Antibody mutations at a tryptophan-bearing site on a Chromera velia protein

A tryptophan, the only one in the target sequence, sits at the end of a helix, just after a lysine and an arginine and just before a short loop. The target is a retrotransposon gag domain-containing protein from Chromera velia CCMP2878, possibly one domain of it, and the binder is an antibody Fv. None of these antibodies was made or assayed, so every structure and outcome is a prediction.

Target: MKYGNKTVQKYTDDFIEKTMQIEDITEANLLHDYLRGLPTDIRLAVKRWGVTGLEAVMTVADEEDQLIRGKRTNGDGHVA

Starting antibody: VH: QVQLKESGPGLVAPSQSLSITCTVSGFSLTLSIVHWVRQPPGKGLEWLGVIWFDDEKIYNSALMSRVSISKDNSKSQVFLKMKSLQTDDTAMYYCARISLAGPNGGHGMDYWGQGTSVTVSS VL: QAVVTQESALTTSPGETVTLTCRSSTGAVDDFRGLNWVQEKPDHLFTGLIGGANNRLPGVPARFSGSLIGDKAALTITGAQTEDEAIYFCALVINGNWVFGGGTKLTVL

Backbone model:
């Protein structure tokens, strides 16, 4: 069984759903756990931009994922 | 009471290496981000790099060949190393934190250390 | 070779409102990419004031506020006090580097 191309958007939605069930989780632990679960290239890009608020981090992570997916879509020998 | 305190060698000869330790108290490095910043005499602030709670590091692109940051969470210490020092590396060296916890919420460098003076001279 | 530009000096009086600005050489300032305001008082006492456009850091008096004005970041002190005499730095993230401005020396007479 191949676990395919989970988008950051789907990761974020799943993360929110799972963490809404946790009563005593702090915002700091939410941010820590969210960043840890990101793909490495996206996590480093978020960190390189200096973004640290959870909502902003989720926004930037999705933007970076879309940029990378645009490159894959155009990566058949071209950067277009 | 959040505190950061830098400890370094004071005087270093040219071409030698620098090691500075930032000892922290009142907060956990596992939920914090620590920056290193320096201020040459009579000049502004220059960012050196940052270490995140998960040991990922980002360095000033102009200095990255000479700068290394690490930490020991259990000792509450963050380390700065620089190699190939020259006289223009003379500065006050600071560590500063961003905390994911509490009212800071990851927004900014709220607490800074007092700084440690490093002079590069023969 | 990104440069962050601040006024070199400003003078105000107790009770007055003063605004300090922070400009990037590379374009408009963004409210979630590193923007920080930091105060330096004598004997190298650095304290964070504002993170992002307007997030007041712990213990910072309510008279300090941040904003974006046009393409610049701004720090506003509403009702300046004599103890606000200090040097104020802004920092931005530009191309993955934290870049500090040259600092604004605020005098309160």
């Amino acid at each position: 069984m191949k676990y395919g191309n989970k988008t950051v958007q789907k990761y974020t939605d799943d993360f929110i759903e799972k963490t809404m069930q946790i009563e005593d989780i702090t915002e700091a632990n939410l941010l820590h756990d969210y960043l840890r679960g990101l793909p490495t290239d996206i996590r480093l890009a978020v960190k390189r931009w200096g973004v640290t608020g959870l909502e902003a981090v989720m926004t930037v992570a999705d933007e970076e994922d879309q940029l990378i997916r645009g490159k894959r879509t155009n990566g058949d020998g071209h950067v277009a | 009471q959040v505190q950061l305190k830098e400890s370094g060698p004071g005087l270093v000869a040219p071409s030698q290496s620098l090691s500075i330790t930032c000892t922290v108290s009142g907060f956990s490095l596992t939920l914090s981000i620590v920056h290193w910043v320096r201020q040459p005499p009579g000049k502004g602030l220059e960012w050196l790099g940052v270490i995140w709670f998960d040991d990922e590091k980002i360095y000033n692109s102009a200095l990255m060949s000479r700068v290394s940051i690490s930490k020991d969470n259990s000792k509450s210490q963050v380390f700065l190393k620089m190699k190939s020092l020259q006289t223009d590396d003379t500065a006050m060296y600071y560590c500063a934190r961003i905390s994911l916890a509490g009212p800071n919420g990851g927004h900014g460098m709220d607490y800074w250390g007092q700084g440690t003076s490093v002079t590069v001279s023969s | 070779q990104a440069v962050v530009t601040q006024e070199s000096a400003l003078t105000t009086s107790p009770g007055e409102t003063v605004t300090l600005t922070c400009r990037s050489s590379t374009g408009a300032v963004d409210d979630f990419r590193g923007l920080n305001w930091v105060q330096e008082k004598p004997d190298h006492l650095f304290t964070g004031l504002i993170g992002g456009a307007n997030n007041r850091l712990p213990g910072v008096p309510a008279r300090f506020s941040g904003s974006l004005i046009g393409d610049k970041a701004a720090l506003t002190i509403t009702g300046a006090q004599t103890e606000d005499e200090a040097i104020y730095f802004c920092a931005l993230v530009i191309n993955g580097n934290w870049v500090f401005g040259g600092g604004t020396k605020l005098t309160v007479l």

Antibody residues carry H: or L: for the heavy or light chain and are numbered sequentially along each; target residues have no prefix. In the starting model, the light chain lay against that tryptophan, Trp49. CDR-H2 faced Leu35, Arg43, Leu44, Lys47 and Arg48, while CDR-H3 reached Ala28, Leu31 and the loop residue Thr52. Each design was built on the best one so far, called the baseline.

Design 1. H:Asp54Thr + H:Gly106Pro scored below the starting antibody. H:Asp54 had formed salt bridges with Arg43 and Lys47, whereas the neutral threonine offered only a hydrogen bond to Lys47. Proline gave up the backbone hydrogen bond to Thr52, though H:His107 picked one up, so the lost charge pairing seemed the likelier cost.

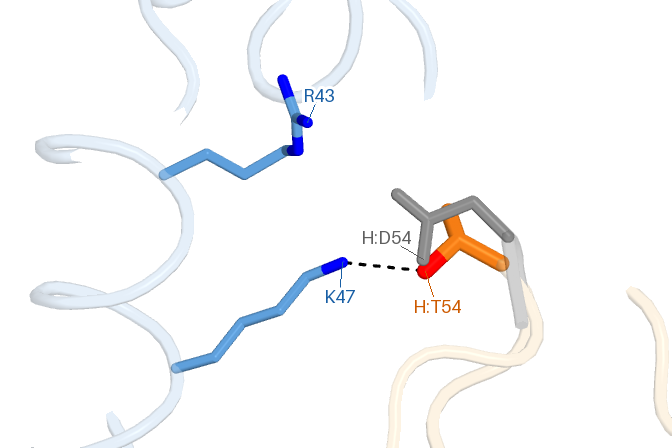
H:Asp54Thr beside Arg43 and Lys47, with the old side chain gray, the new one orange and target residues blue. The close-ups each come from a single predicted structure, whose polar contacts are dashed; the text counts only contacts that most of the models share.

Design 2. H:Trp52Thr + H:Glu56Phe + L:Arg33Trp was predicted to impair binding severely. The complex could no longer be modelled reliably, so only the old contacts offered clues. H:Trp52 had covered Leu35, Lys47 and Thr52, H:Glu56 had paired with Arg43 and Lys47, and L:Arg33 had rested on Trp49 and Val51.

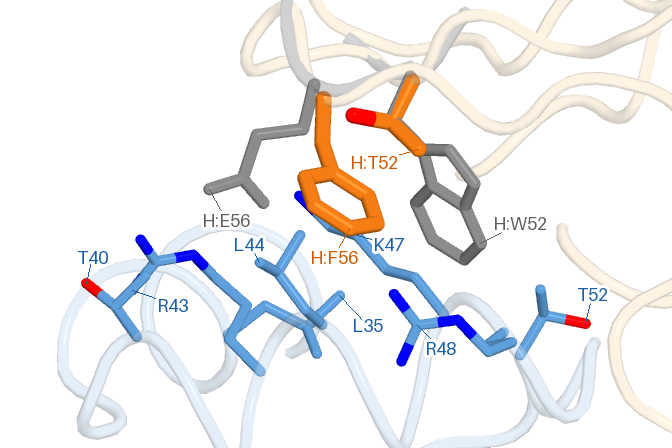
H:Glu56Phe + H:Trp52Thr laid onto the earlier pose, near Leu35, Arg43, Lys47 and Thr52.

Design 3. H:Leu31Trp + H:Phe53Tyr + H:Ile58Asp also fell far below the baseline, with no dependable placement. H:Leu31 and H:Phe53 had packed against His32, and H:Ile58 against Lys47 and Arg48. Those basic residues have long hydrocarbon stems, which may suit isoleucine better than aspartate, although added bulk near His32 could equally have been responsible.

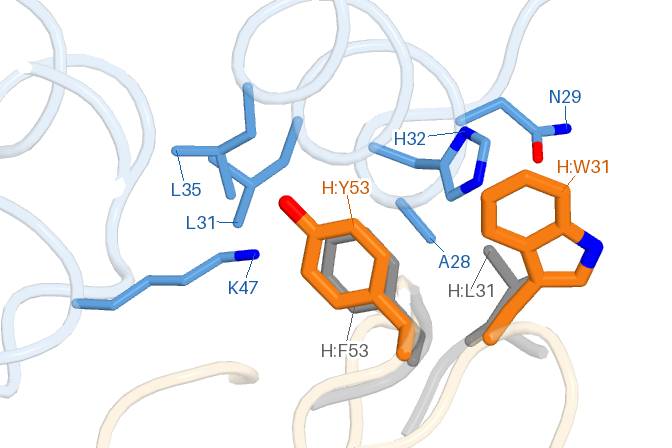
H:Phe53Tyr + H:Leu31Trp laid onto the earlier pose, near Leu31, His32 and Leu35.

Design 4. With H:Glu56Arg + L:Gly96Asp, predicted binding dropped sharply and the pose was again uncertain. Arginine put a positive charge where glutamate had paired with Arg43 and Lys47, making repulsion a reasonable inference. L:Gly96 had only grazed Arg48.

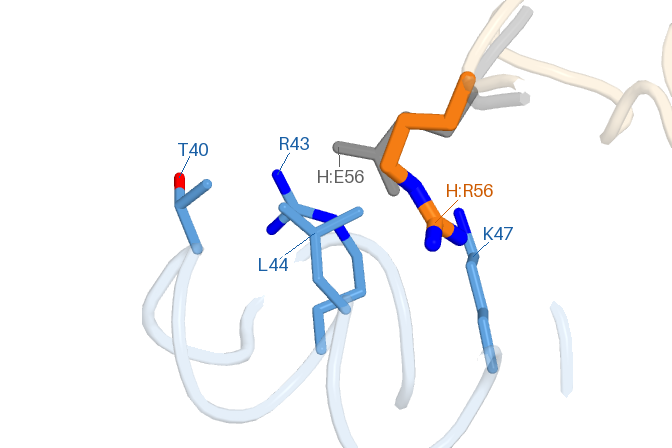
H:Glu56Arg laid onto the earlier pose, beside Arg43, Leu44 and Lys47.

Design 5. H:Glu56Asp + H:Gly106Ile scored above the starting antibody and became the baseline. The shorter acid kept the salt bridges to Arg43 and Lys47 and packed against Leu44 and Lys47. Isoleucine lost the glycine's backbone bond to Thr52 and found no lasting partner, while H:Leu100 settled onto Thr52 and H:Leu31 left His32. Neither mutation could be credited alone.

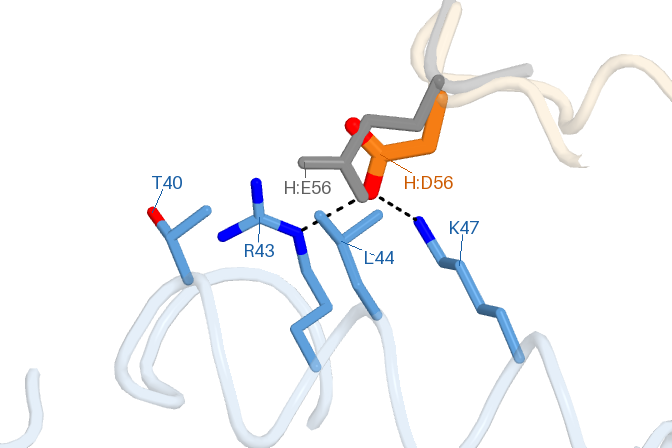
H:Glu56Asp with Arg43, Leu44 and Lys47.

Design 6. H:Leu31Asn + H:Asn104Gly + L:Phe32Ile was predicted to improve binding, and all three were carried forward. H:Asn31 hydrogen-bonded to His32, and the backbone of H:Gly104 to Glu27, where their predecessors had hardly reached the target. L:Ile32 kept the phenylalanine's contact with Ala56 but not with Val51. The new polar contacts may have outweighed that lost packing.

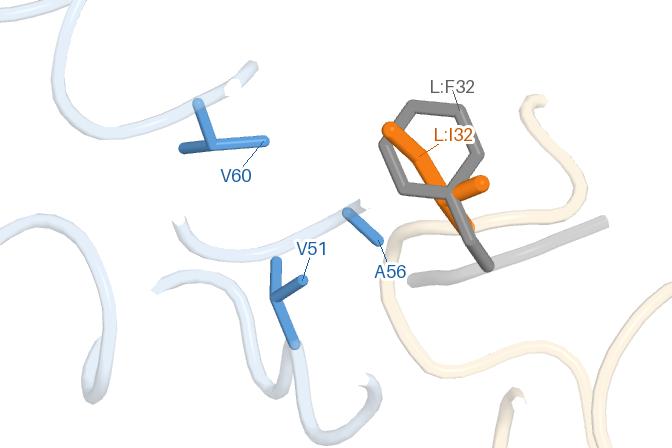
L:Phe32Ile near Val51, Ala56 and Val60.

Design 7. H:Phe53Gln + H:Leu100Phe + L:Gly96Ser scored below this new baseline. Glutamine only brushed His32, where the aromatic ring had packed on both His32 and Leu35. H:Phe100 kept Leu31 but traded Thr52 for Ala28, and L:Ser96 came up against Arg48. Uncovering the hydrophobic Leu35 was one plausible cost.

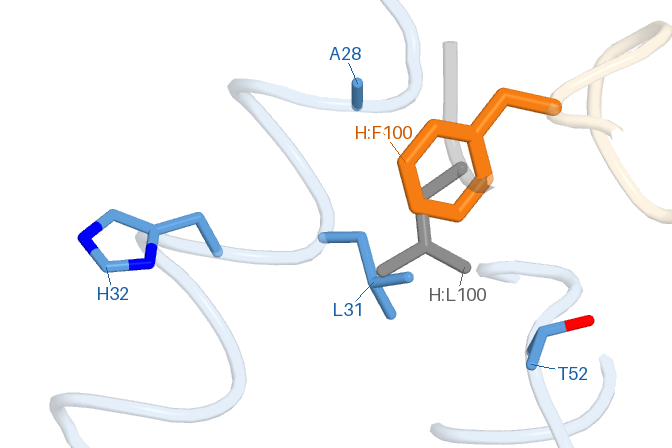
H:Leu100Phe among Ala28, Leu31, His32 and Thr52.

Design 8. Predicted binding declined with H:His107Tyr + L:Asp31Phe + L:Ile32Phe. Tyrosine still packed on Thr52 but lacked the histidine's backbone hydrogen bond to it, and H:Gly104 let go of Glu27. The added rings brought little in return: L:Phe31 skimmed Thr52, and L:Phe32 met Ala56 as isoleucine had.

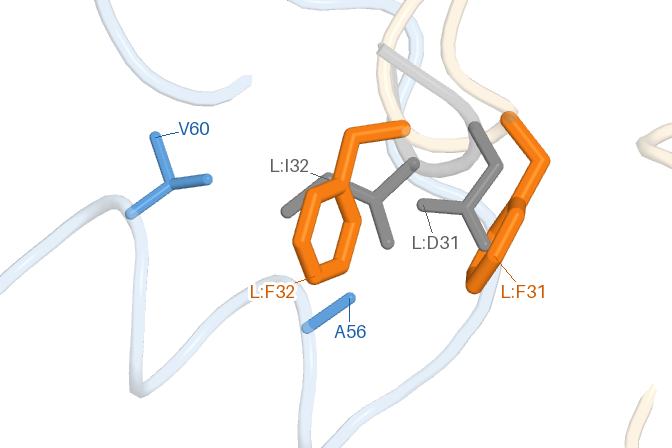
L:Ile32Phe + L:Asp31Phe near Ala56 and Val60.

Design 9. H:Trp52Glu + H:Gly105Gln + H:His107Leu scored far below the baseline and gave no trustworthy complex. It removed both the tryptophan lying across Leu35 and Lys47 and the histidine holding Thr52, and enlarged a glycine close to the target. Glutamate might complement Lys47, but it could hardly replace a broad nonpolar surface.

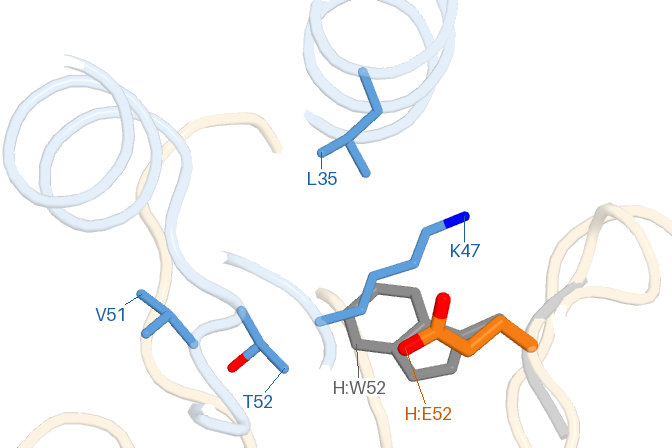
H:Trp52Glu laid onto the earlier pose, near Leu35, Lys47, Val51 and Thr52.

Design 10. H:Trp52Phe + L:Gly34Leu was predicted to impair binding heavily. The smaller ring reached Lys47 but not Leu35, and leucine pressed on Trp49 where glycine had scarcely touched it. Despite new packing on Thr52 and Val51, H:Asp56 lost Leu44, and the CDR-H3 backbone bonds to Glu27 and Thr52 vanished. Either mutation could have shifted the fit.

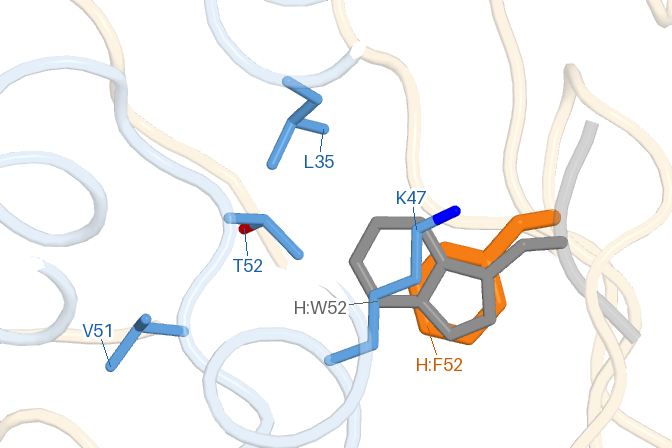
H:Trp52Phe beside Leu35, Lys47, Val51 and Thr52.

Design 11. H:Ala101Met + H:Gly105Asn + L:Gly34Ala scored about level with the baseline and was not kept. The new heavy-chain residues made little or no contact, while alanine fitted against Gly50. H:His107 gained a hydrogen bond to Thr52, perhaps offsetting lost contacts with Glu27, Ala56 and Trp49. A methyl group at L:34 appeared tolerable.

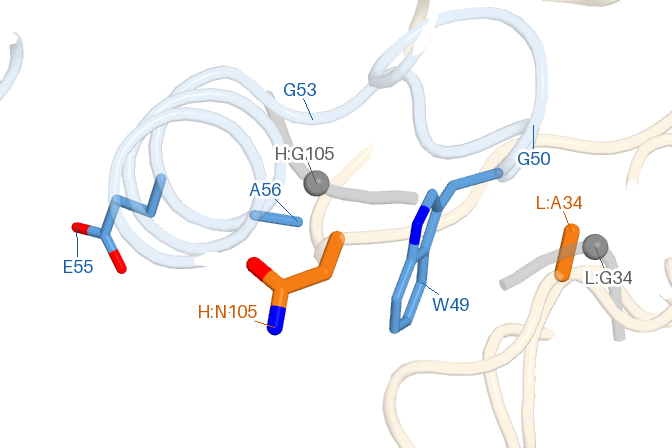
H:Gly105Asn + L:Gly34Ala near Trp49, Gly50, Gly53 and Glu55.

Design 12. A large predicted loss followed H:Asp56Val + H:Ala101Pro + H:Ile106Trp. Valine preserved the packing on Leu44 and Lys47 but could form no salt bridges. In CDR-H3, proline made only glancing contacts and tryptophan leaned on Thr52, while the backbone bonds to Glu27 and Thr52 disappeared. Nonpolar contact apparently did not repay the polar losses.

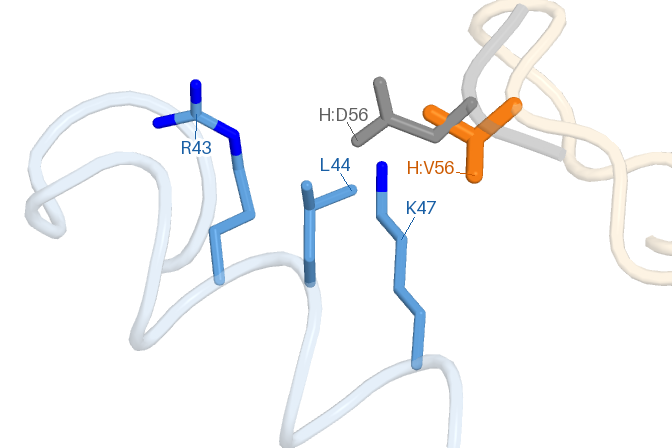
H:Asp56Val facing Arg43, Leu44 and Lys47.

Design 13. H:Asp56Leu + L:Gly96Asp scored below the baseline. Leucine, like valine, packed on Leu44 and Lys47 without pairing with any charge. L:Asp96 lay against Arg48 but formed no salt bridge. The score fell despite added contacts with Ala56, Thr59 and the Trp49 backbone, which again suggested that H:56 needed an acid.

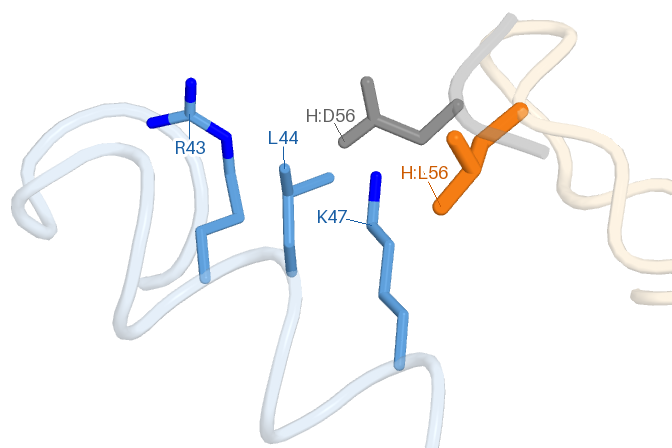
H:Asp56Leu facing Arg43, Leu44 and Lys47.

Design 14. H:Thr30Arg + H:Asp54Tyr + H:Pro103Asn was predicted to impair binding greatly. Tyrosine packed on His32 in place of the aspartate's salt bridge to Lys47. H:Arg30 found no stable partner, and H:Asn103 stayed as marginal to Glu27 as proline had been. The broken ion pair was the clearest change.

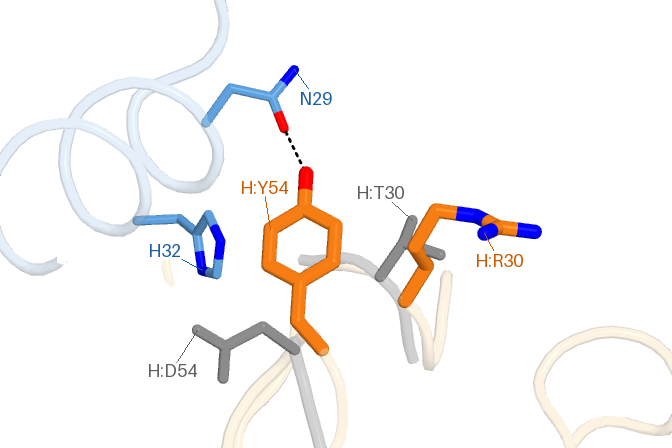
H:Asp54Tyr + H:Thr30Arg near Asn29 and His32, with the old binder laid onto the new pose.

Design 15. H:Ile33Leu + H:Ile58Leu + L:Val93Tyr landed far below the baseline. Locally it looked favorable: H:Leu33 gained packing on Thr52, H:Leu58 kept Lys47 and Arg48, and tyrosine retained Trp49 while packing on Arg48 and hydrogen-bonding to its backbone. Elsewhere, however, the CDR-H3 backbone bonds and the L:Ile32 contact with Ala56 were lost. The larger ring may have displaced neighboring loops.

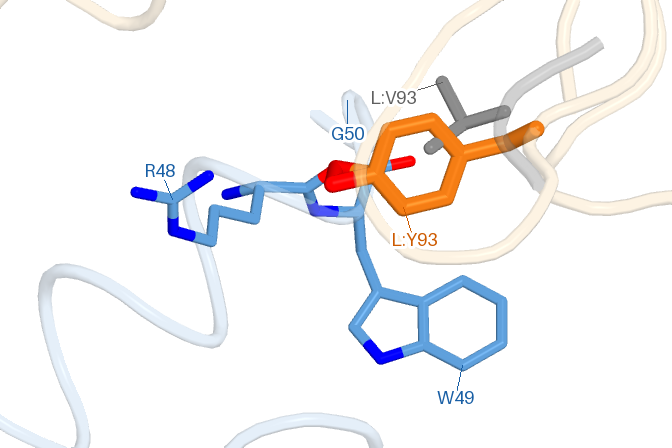
L:Val93Tyr with Arg48, Trp49 and Gly50.

Design 16. H:Gly104Pro + L:Arg33Asn left predicted binding essentially unchanged, and the baseline stayed. Proline lost the backbone bond to Glu27. Asparagine gave up the arginine's salt bridge with Glu63 but still packed on Trp49, which L:Ile32 joined after leaving Ala56. Neither polar contact seemed indispensable.

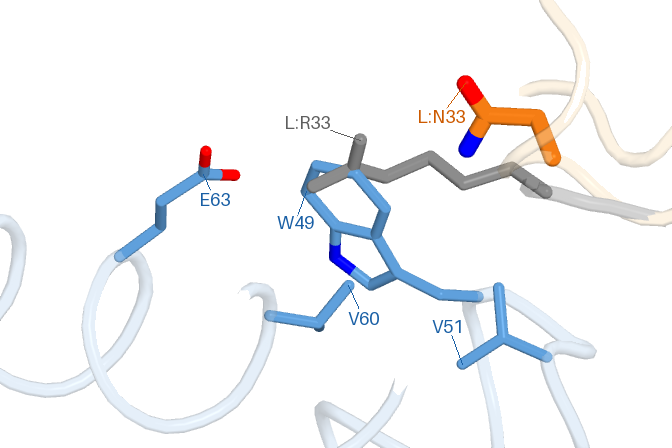
L:Arg33Asn near Trp49, Val51, Val60 and Glu63.

Design 17. H:Asp54Glu + L:Gly34Met scored far below the baseline. Glutamate retained the salt bridge to Lys47. Methionine filled in against Trp49 and Gly50, while L:Arg33 moved from Trp49 to Val51, L:Ile32 left Ala56, and H:His107 bonded differently to Thr52. Crowding at L:34 would fit the results with leucine and alanine, though the longer acid may also have hurt.

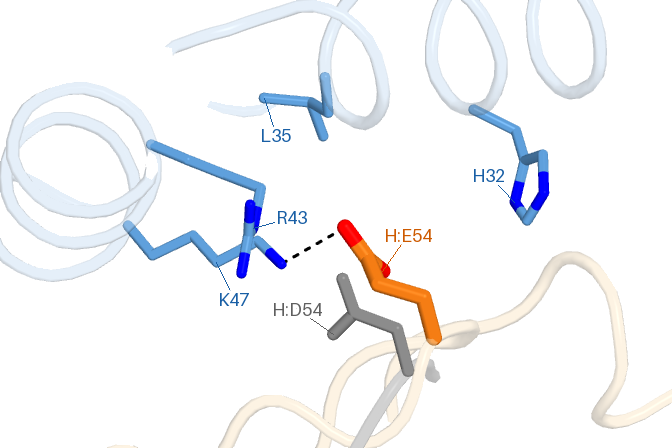
H:Asp54Glu near His32, Leu35, Arg43 and Lys47.

Design 18. H:Ala101Asp + L:Leu35Arg + L:Asn54Ser was predicted to improve binding and became the baseline. None of the new residues touched the target consistently, and H:Ala101 had only grazed Ala28. H:His107 exchanged its backbone bond to Thr52 for another hydrogen bond to that residue, but poorer designs had done so too. The contacts did not explain the gain.

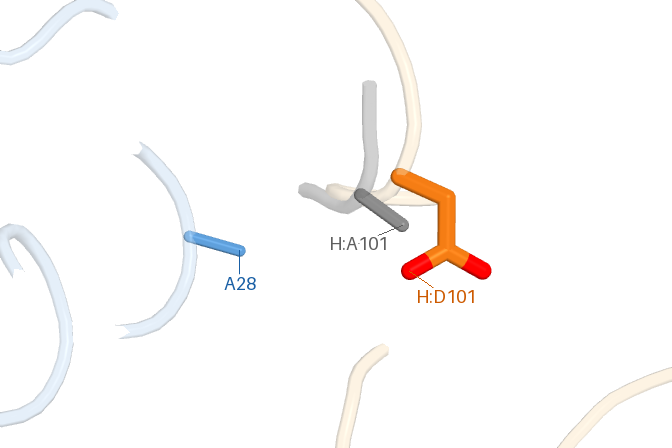
H:Ala101Asp near Ala28.

Design 18 was the best overall, scoring far above the start with a confidently modelled interface. It carried H:Leu31Asn + H:Glu56Asp + H:Ala101Asp + H:Asn104Gly + H:Gly106Ile + L:Phe32Ile + L:Leu35Arg + L:Asn54Ser.

Final antibody: VH: QVQLKESGPGLVAPSQSLSITCTVSGFSLTNSIVHWVRQPPGKGLEWLGVIWFDDDKIYNSALMSRVSISKDNSKSQVFLKMKSLQTDDTAMYYCARISLDGPGGIHGMDYWGQGTSVTVSS VL: QAVVTQESALTTSPGETVTLTCRSSTGAVDDIRGRNWVQEKPDHLFTGLIGGASNRLPGVPARFSGSLIGDKAALTITGAQTEDEAIYFCALVINGNWVFGGGTKLTVL

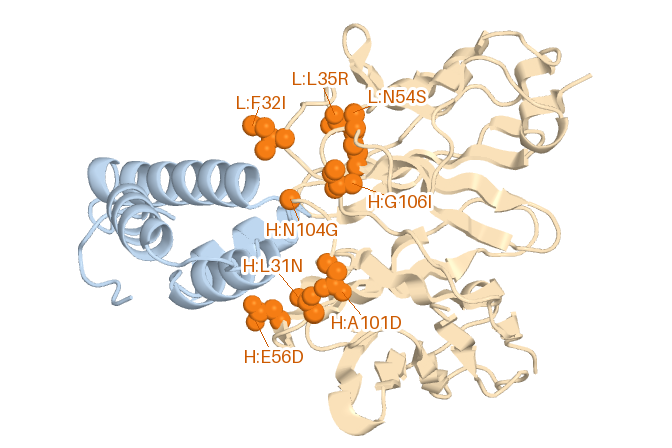
The final complex, with the target pale blue, the binder pale orange and side chains that differ from the start as orange spheres.

Because mutations always came in groups, the lessons rest on recurring patterns. The predictions favor acids facing Arg43 and Lys47, with aspartate at both H:54 and H:56. Around them they favor broad nonpolar packing: tryptophan at H:52 across Leu35, Lys47 and Thr52, phenylalanine at H:53 on His32, and isoleucine at H:58 along Lys47 and Arg48. In the best model, H:Asn31 hydrogen-bonded to His32, H:Leu100 covered Leu31 and Thr52, and H:His107 both packed on Thr52 and bonded to it.

Near Trp49, the predictions favor a close fit with little added bulk: valine at L:93, arginine or asparagine at L:33, and glycine or at most alanine at L:34. In the final model, that glycine's backbone bonded to the backbone of Trp49, with L:Trp98 resting on Gly50. They disfavor neutral or positive residues opposite Arg43 and Lys47, anything smaller than tryptophan at H:52, and large side chains at L:34 or L:93, even when these add contacts of their own.